# Mutating a minibinder against a PAS fold-4 domain

The target is a PAS fold-4 domain-containing protein from Hyphomicrobiales.

Target sequence: MEWPAHLKSAVSLMLPAKAQIVLFWGPEFVALYNDAYAPTIGQKHPRALGRPARENWAELWDDLEPLLQRVLDTGETVFAKDRPFYIERHGYPETVYFDISYSPVQNEAGEIGGVLCIVSETTERVVAQERQRLLAREANHRARICLPSSTASSI

Starting binder sequence: QKKSSWILVAIKVYELLQLKGEDFEKAFDSIIKEYRDDKEALRYVKDWLESEGLTKYVKIVEKYLQ

The predicted pose of the binder on its target:
Amino acid sequence: MEWPAHLKSAVSLMLPAKAQIVLFWGPEFVALYNDAYAPTIGQKHPRALGRPARENWAELWDDLEPLLQRVLDTGETVFAKDRPFYIERHGYPETVYFDISYSPVQNEAGEIGGVLCIVSETTERVVAQERQRLLAREANHRARICLPSSTASSI
Amino acid sequence: QKKSSWILVAIKVYELLQLKGEDFEKAFDSIIKEYRDDKEALRYVKDWLESEGLTKYVKIVEKYLQ
Repeated sequence: MEWPAHLKSAVSLMLPAKAQIVLFWGPEFVALYNDAYAPTIGQKHPRALGRPARENWAELWDDLEPLLQRVLDTGETVFAKDRPFYIERHGYPETVYFDISYSPVQNEAGEIGGVLCIVSETTERVVAQERQRLLAREANHRARICLPSSTASSI
Repeated sequence: QKKSSWILVAIKVYELLQLKGEDFEKAFDSIIKEYRDDKEALRYVKDWLESEGLTKYVKIVEKYLQ
């Protein structure tokens, strides 16, 4: 049994990489991921490996599948920074943020066999930036409220 | 050294499941020989074989998990 050359090539690249990489292969989006990716999905690993993605990404499938299908249909990379995802990877719902690059895996004839997903979680940075923005807004609000009353109260 | 990448284990199980008869038996024996010292990999193999209804081979893997 021979695997398609572009599948073998993608796996060969993913294997030693320290980047978090998942490949969604074929029309069922069978999930193949490297060791660096495994912690990204928490409790879904190792069951998710080698299975159709809808089985283990079920809670976000309505969001994820259109992105993957767009890559299959158009051959164009889906790229976004700080993209929010709803996920239940630790037994409870959470909103997480990722930089994502979803690109086609093509053979020499230009046929697309799957979607290569390189991800990097940015949740901590996004949350910290929002907290800093809220603190700055609160400081500005307090400055406008705290008028110098000592002049007014000298009566 | 003794712990293989997860994707390689998954690939070997997938390839095993495409085989029949003597080819299946040889590939299964090869998987056992390769992963006999990696209990996490063997549990993964066992769980996949169980989901396929391959009870004979599940019982064989369980012997190496003792």

Every structure and change in binding described here is a computed prediction, not a measurement.

## Step 1: Y44I

Does Y44I render the binder less effective at binding the target?

Yes, it is predicted to be far less effective. In the starting design, which is the first parent sequence, Y44 on binder helix 3 lies against target P46 and L49 and hydrogen-bonds to the L49 backbone. With isoleucine, the binder cannot be placed reliably on the target. The missing ring and hydroxyl are a likely cause, and the mutation is dropped.

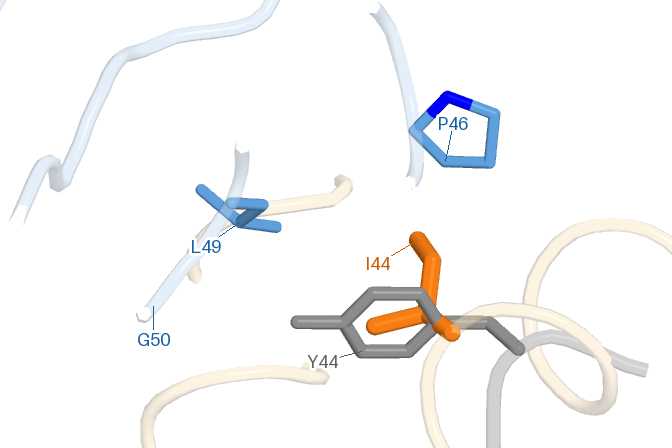
Y44I beside target P46, L49 and G50, with the old side chain in gray, the new one in orange and target residues in blue. The close-ups each come from a single predicted structure, whose polar contacts are dashed; a bond that most other predictions lack is treated as absent in the text.

## Step 2: E15R and Y44W

May I ask whether E15R with Y44W is bad news for binding?

Yes, the prediction is very bad news. Binder E15, on helix 1, rests against target W3 and hydrogen-bonds to it. Arginine reverses its charge, while tryptophan at binder position 44 replaces the phenol with a larger ring system. No dependable complex emerges, and this step alone cannot divide the blame. The parent sequence stays.

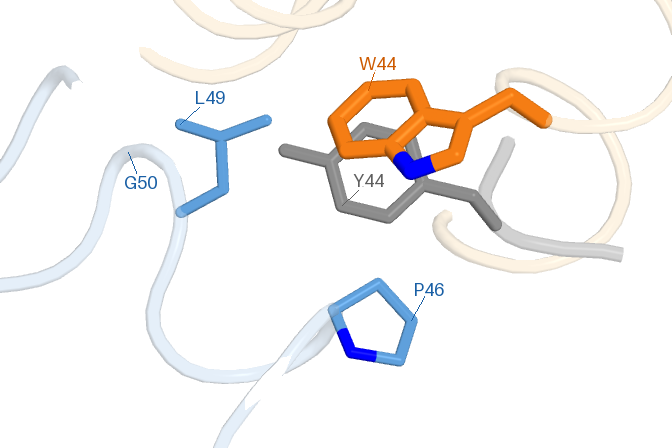
Y44W near target P46, L49 and G50.

## Step 3: S5R and E15W

Do S5R and E15W make the binder stick better to the target?

No, they make predicted binding much worse. Binder S5, in a loop, only grazes target L15 and D35, whereas binder E15 has its hydrogen bond to target W3. Both replacements are bulky and may be hard to accommodate, but the modelled complex is too uncertain to show whether either clashes. Neither is kept.

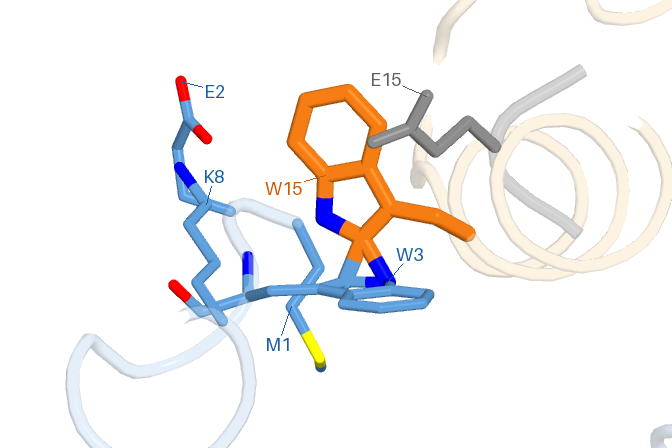
E15W with target M1, E2, W3 and K8.

## Step 4: L8V and S51E

What do L8V and S51E do to binding?

Nothing notable; predicted binding holds steady. On binder helix 1, V8 touches target L15 just as leucine does. On helix 3, binder S51 hardly reaches target R51, but E51 forms salt bridges with target R47 and R51. An acid suits these arginines, so either the bridges are worth little or the smaller valine offsets them. The parent sequence is unchanged.

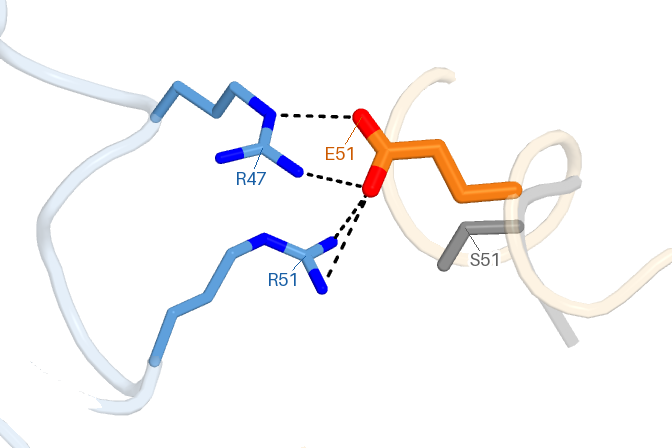
S51E alongside target R47 and R51.

## Step 5: Y44W

Is binding to the target lower or higher after Y44W alone?

Far lower, by prediction, and no convincing bound arrangement remains. This mutation is therefore enough to cause a loss like that in step 2, although that does not clear E15R. An aromatic ring alone seems insufficient: the site probably depends on tyrosine's shape, its hydrogen bond to the backbone of target L49, or both. The binder keeps Y44.

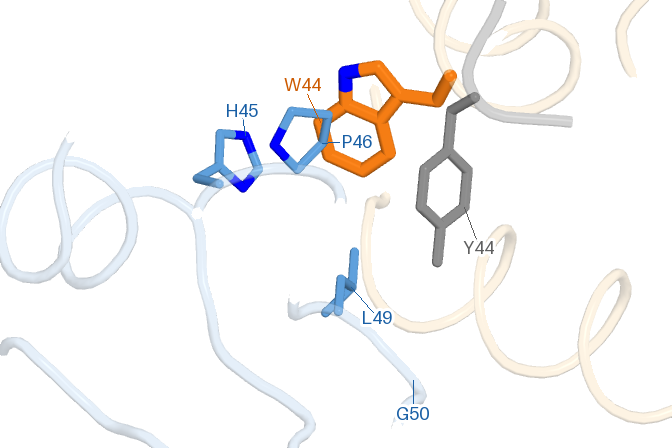
Y44W with target H45, P46, L49 and G50.

## Step 6: I7L, W48F and S51D

Do I7L, W48F and S51D render the binder less effective?

No, it is predicted to be more effective. On helix 1, binder L7 keeps isoleucine's contacts with the hydrophobic patch of target V11, M14, L32 and Y33, and also reaches target L15. On helix 3, binder F48 lies against target G50 and R51, where tryptophan meets only G50. Binder D51 turns serine's glancing contact into salt bridges with target R47 and R51.

Any of these could help, and this step does not separate them. All three mutations enter the parent sequence.

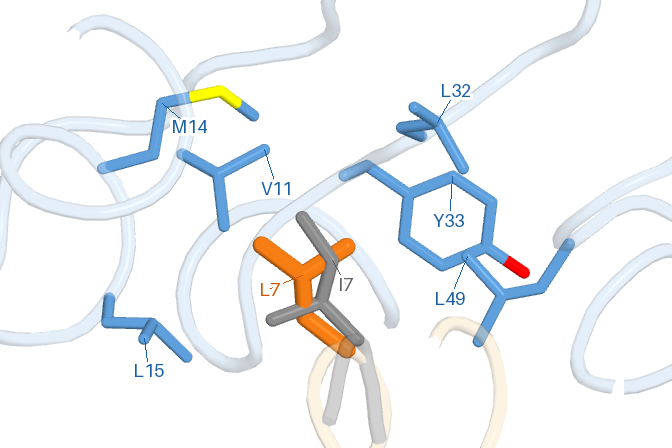
I7L among target V11, M14, L15, L32, Y33 and L49.

## Step 7: L7K, L8F and D51S

Would you say that L7K, L8F and D51S together are bad news for binding?

Yes, very bad news in the prediction, which finds no reliable way to seat the binder. L7K brings a charge to the target's hydrophobic patch, L8F adds bulk beside target L15, and D51S removes the acid that pairs with target R47 and R51. Burying a lysine is plausibly costly, but its effect is not isolated. All three are discarded.

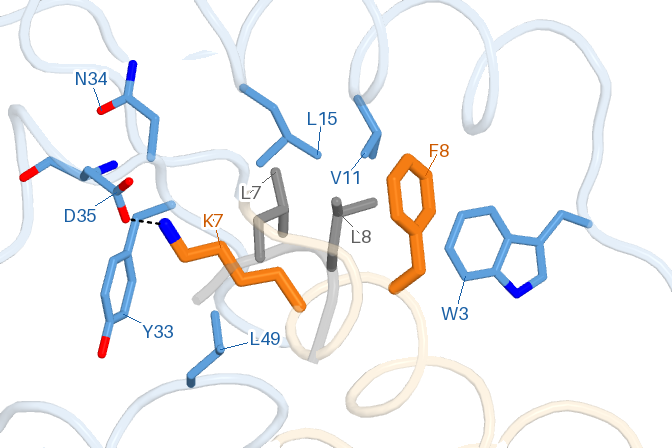
L7K and L8F near target W3, V11, L15, Y33 and D35.

## Step 8: L7V and I11V

I would appreciate your view: do L7V and I11V make the binder stick better?

No, they make predicted binding worse. Binder V7 still meets target V11 and L32 but loses target M14, L15 and Y33. One turn along helix 1, binder V11 keeps its contact with target W3 and adds target L32. Elsewhere, binder D47 gains salt bridges with target R47 and R51, yet these do not rescue the design. The shorter side chains probably leave the hydrophobic patch underfilled, and the parent sequence stands.

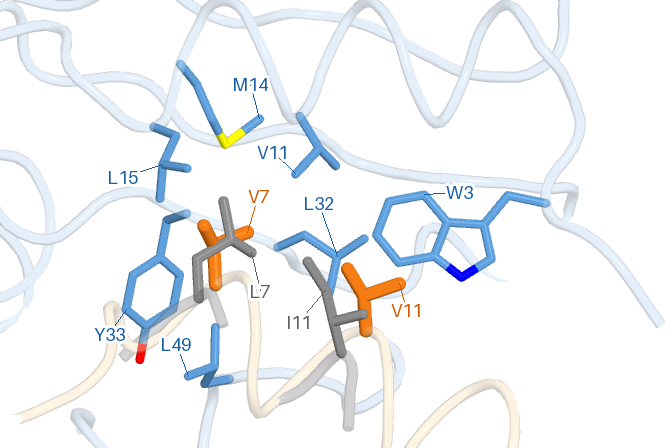
L7V and I11V with target W3, V11, M14, L15, L32 and Y33.

## Step 9: L7I

What does L7I do to binding?

Very little; computed binding stays about the same. Isoleucine gives up target L15 but holds target V11, M14, L32 and Y33, and binder D47 again pairs with target R47 and R51. Since this mutation undoes I7L at no clear cost, the gain in step 6 probably comes from W48F, S51D or both. The parent sequence retains L7.

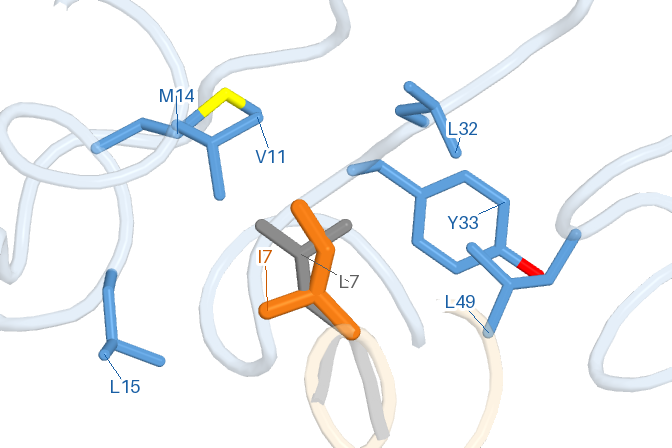
L7I among target V11, M14, L15, L32, Y33 and L49.

## Step 10: D47E

Is binding lower or higher after D47E?

Neither; it is predicted to be essentially the same. In the parent sequence, D47 on helix 3 only brushes target R51. The longer glutamate forms salt bridges with target R47 and R51, but binder D51 loses its bridge to target R47, and binder F48 loses contact with target G50. The acids appear to compete for the same partners, so contacts are merely traded. D47E is not kept.

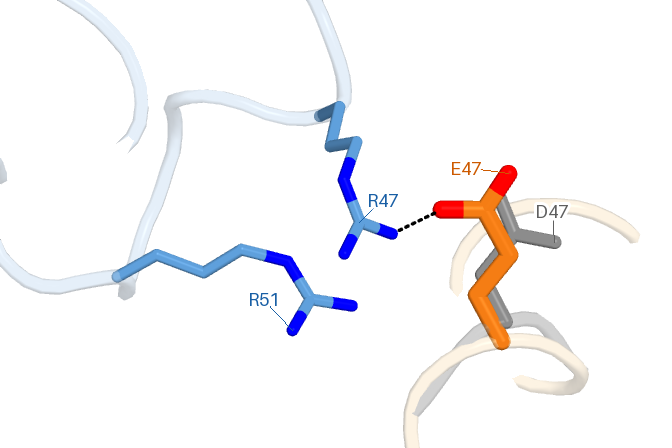
D47E beside target R47 and R51.

## Step 11: L7S and Y44M

Do L7S and Y44M leave the binder less effective at binding the target?

Yes, far less effective in the prediction, with no trustworthy bound structure. Serine is small and polar, a poor match for the patch around target M14 and L32 that leucine covers. Methionine cannot reproduce tyrosine's ring or its hydrogen bond to target L49. Either loss might be enough, and both mutations are dropped.

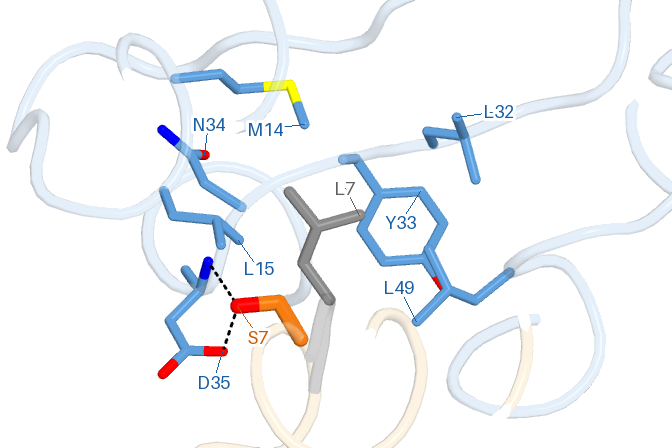
L7S near target M14, L15, L32, Y33 and D35.

## Step 12: L7M and A10D

If you don't mind my asking, are L7M and A10D bad news for binding?

Yes, predicted binding falls sharply, and the binder's placement becomes uncertain. Binder A10, on helix 1, sets its methyl group against target L49, so aspartate would press a charge against a hydrophobic side chain. Methionine at binder position 7 at least remains nonpolar. That makes A10D the likelier culprit on chemical grounds, though neither mutation is tested alone. The parent sequence stays.

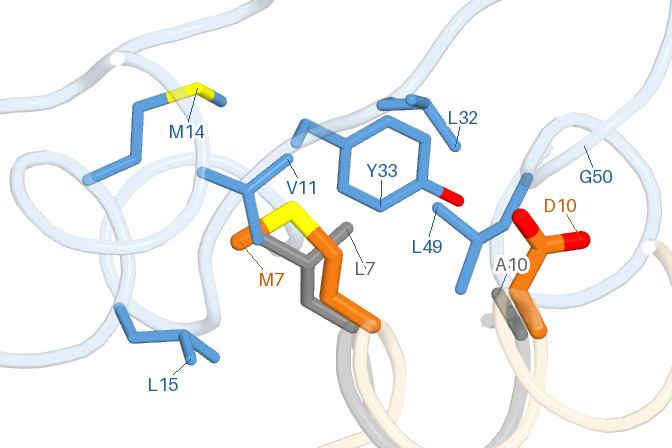
L7M and A10D with target V11, M14, L32, Y33, L49 and G50.

## Step 13: K3L, Y44A and F48Y

In your view, do K3L, Y44A and F48Y make the binder stick better?

No, modelled binding is far worse, and no credible complex forms. Binder K3 sits in a loop without lasting target contact, and F48Y adds a hydroxyl near target G50 and R51. Y44A strips away the side chain that engages target P46 and L49, making it the main suspect given steps 1 and 5. The other mutations cannot be judged separately, and none is carried forward.

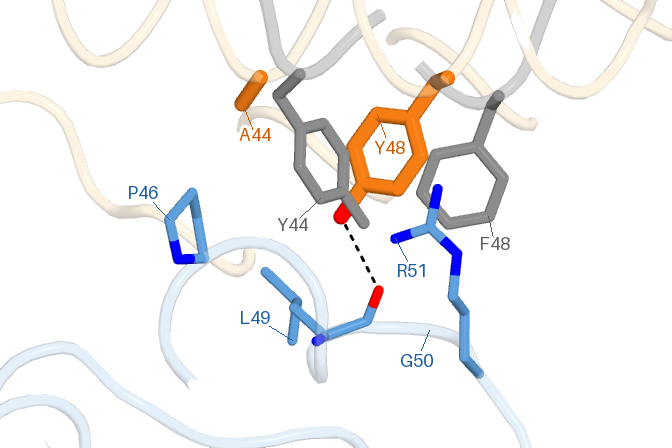
F48Y and Y44A beside target P46, L49, G50 and R51.

## Step 14: Y14L

What does Y14L do to binding?

It greatly strengthens predicted binding. Binder Y14, on helix 1, leans on target W3, whereas L14 makes only light contact with target W3, L32 and G50. These contacts do not explain so large a gain. Perhaps the smaller, wholly nonpolar side chain lets the helix settle more comfortably against the target. Y14L joins the parent sequence.

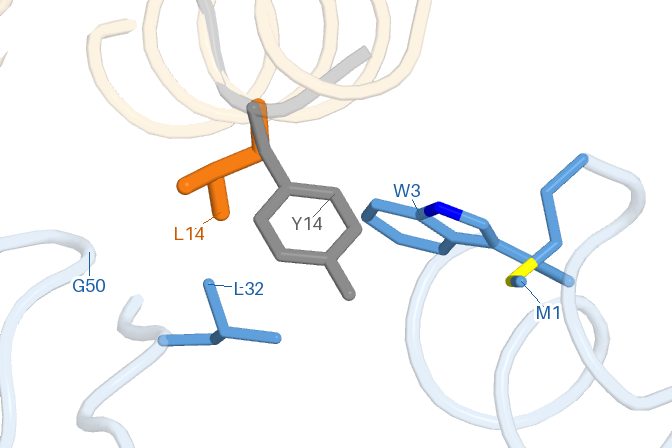
Y14L with target M1, W3, L32 and G50.

## Step 15: I11M and D23E

Is binding lower or higher after I11M and D23E?

Higher, according to the prediction. Binder I11 touches target W3 and V11, and the longer, flexible methionine keeps both while extending to target L7 and L32. Binder position 23, on helix 2, has no persistent target contact with either acid. Fuller hydrophobic packing by M11 is the likelier explanation, although a contribution from D23E cannot be excluded. Both are carried forward.

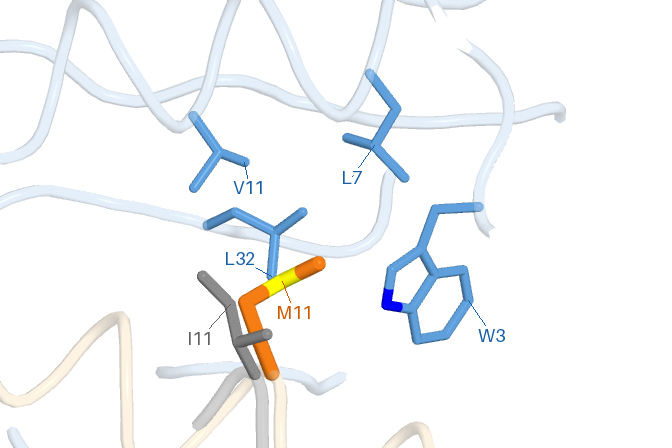
I11M among target W3, L7, V11 and L32.

## Step 16: M11A

Does M11A render the binder less effective at binding the target?

Yes, it is expected to be less effective. Alanine keeps the contact with target W3 but cannot reach target L7, V11 or L32. This single mutation supports the inference that binder position 11 benefits from a side chain long enough to fill that space. The parent sequence keeps M11.

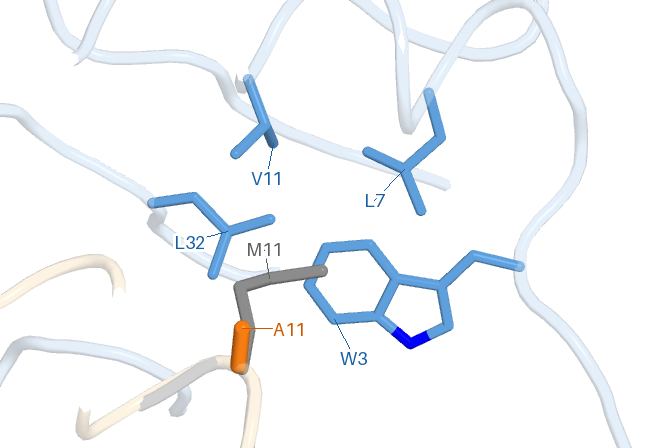
M11A among target W3, L7, V11 and L32.

## The design with I7L, I11M, Y14L, D23E, W48F and S51D

The best design overall comes from step 15. It is predicted to bind far better than the starting design, and its interface is modelled with confidence.

Final binder sequence: QKKSSWLLVAMKVLELLQLKGEEFEKAFDSIIKEYRDDKEALRYVKDFLEDEGLTKYVKIVEKYLQ

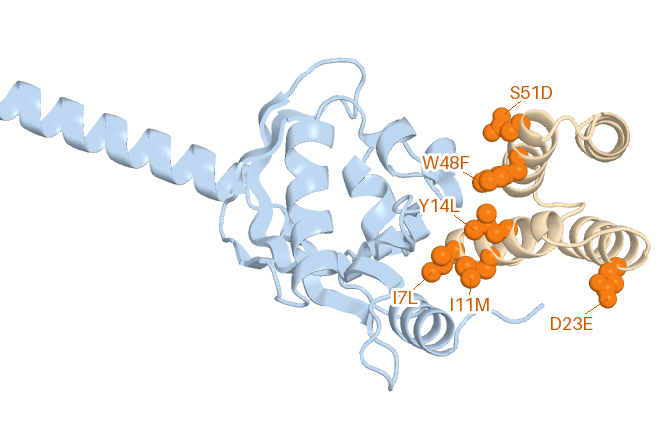
The whole final complex, with the target in pale blue, the binder in pale orange and side chains that differ from the start as orange spheres.

## What this target wants from a binder

On binder helix 1, the predictions favor nonpolar side chains sized to the target's hydrophobic surface. That means leucine or isoleucine at position 7, methionine at 11 to reach target L7 and L32, and leucine rather than tyrosine at 14, beside target W3. Binder L8 and A10 cover target L15 and L49, while binder E15 and Q18 flank target W3. Binder W6 hydrogen-bonds to target H45 and, through a backbone bond, to D35, though no mutation tests its importance.

On binder helix 3, the predictions strongly favor tyrosine at 44, with its ring against target P46 and L49 and its hydrogen bond to the L49 backbone. Phenylalanine at 48 and aspartate at 51 are favored as a pair near target R47, G50 and R51, but new salt bridges to these arginines do not reliably improve predicted binding.

The predictions argue most directly against replacing binder Y44 or cutting position 11 back to alanine. On the less certain evidence of combined mutations, they also disfavor small, polar or charged residues at binder position 7, a charge at 10, and bulky replacements for E15.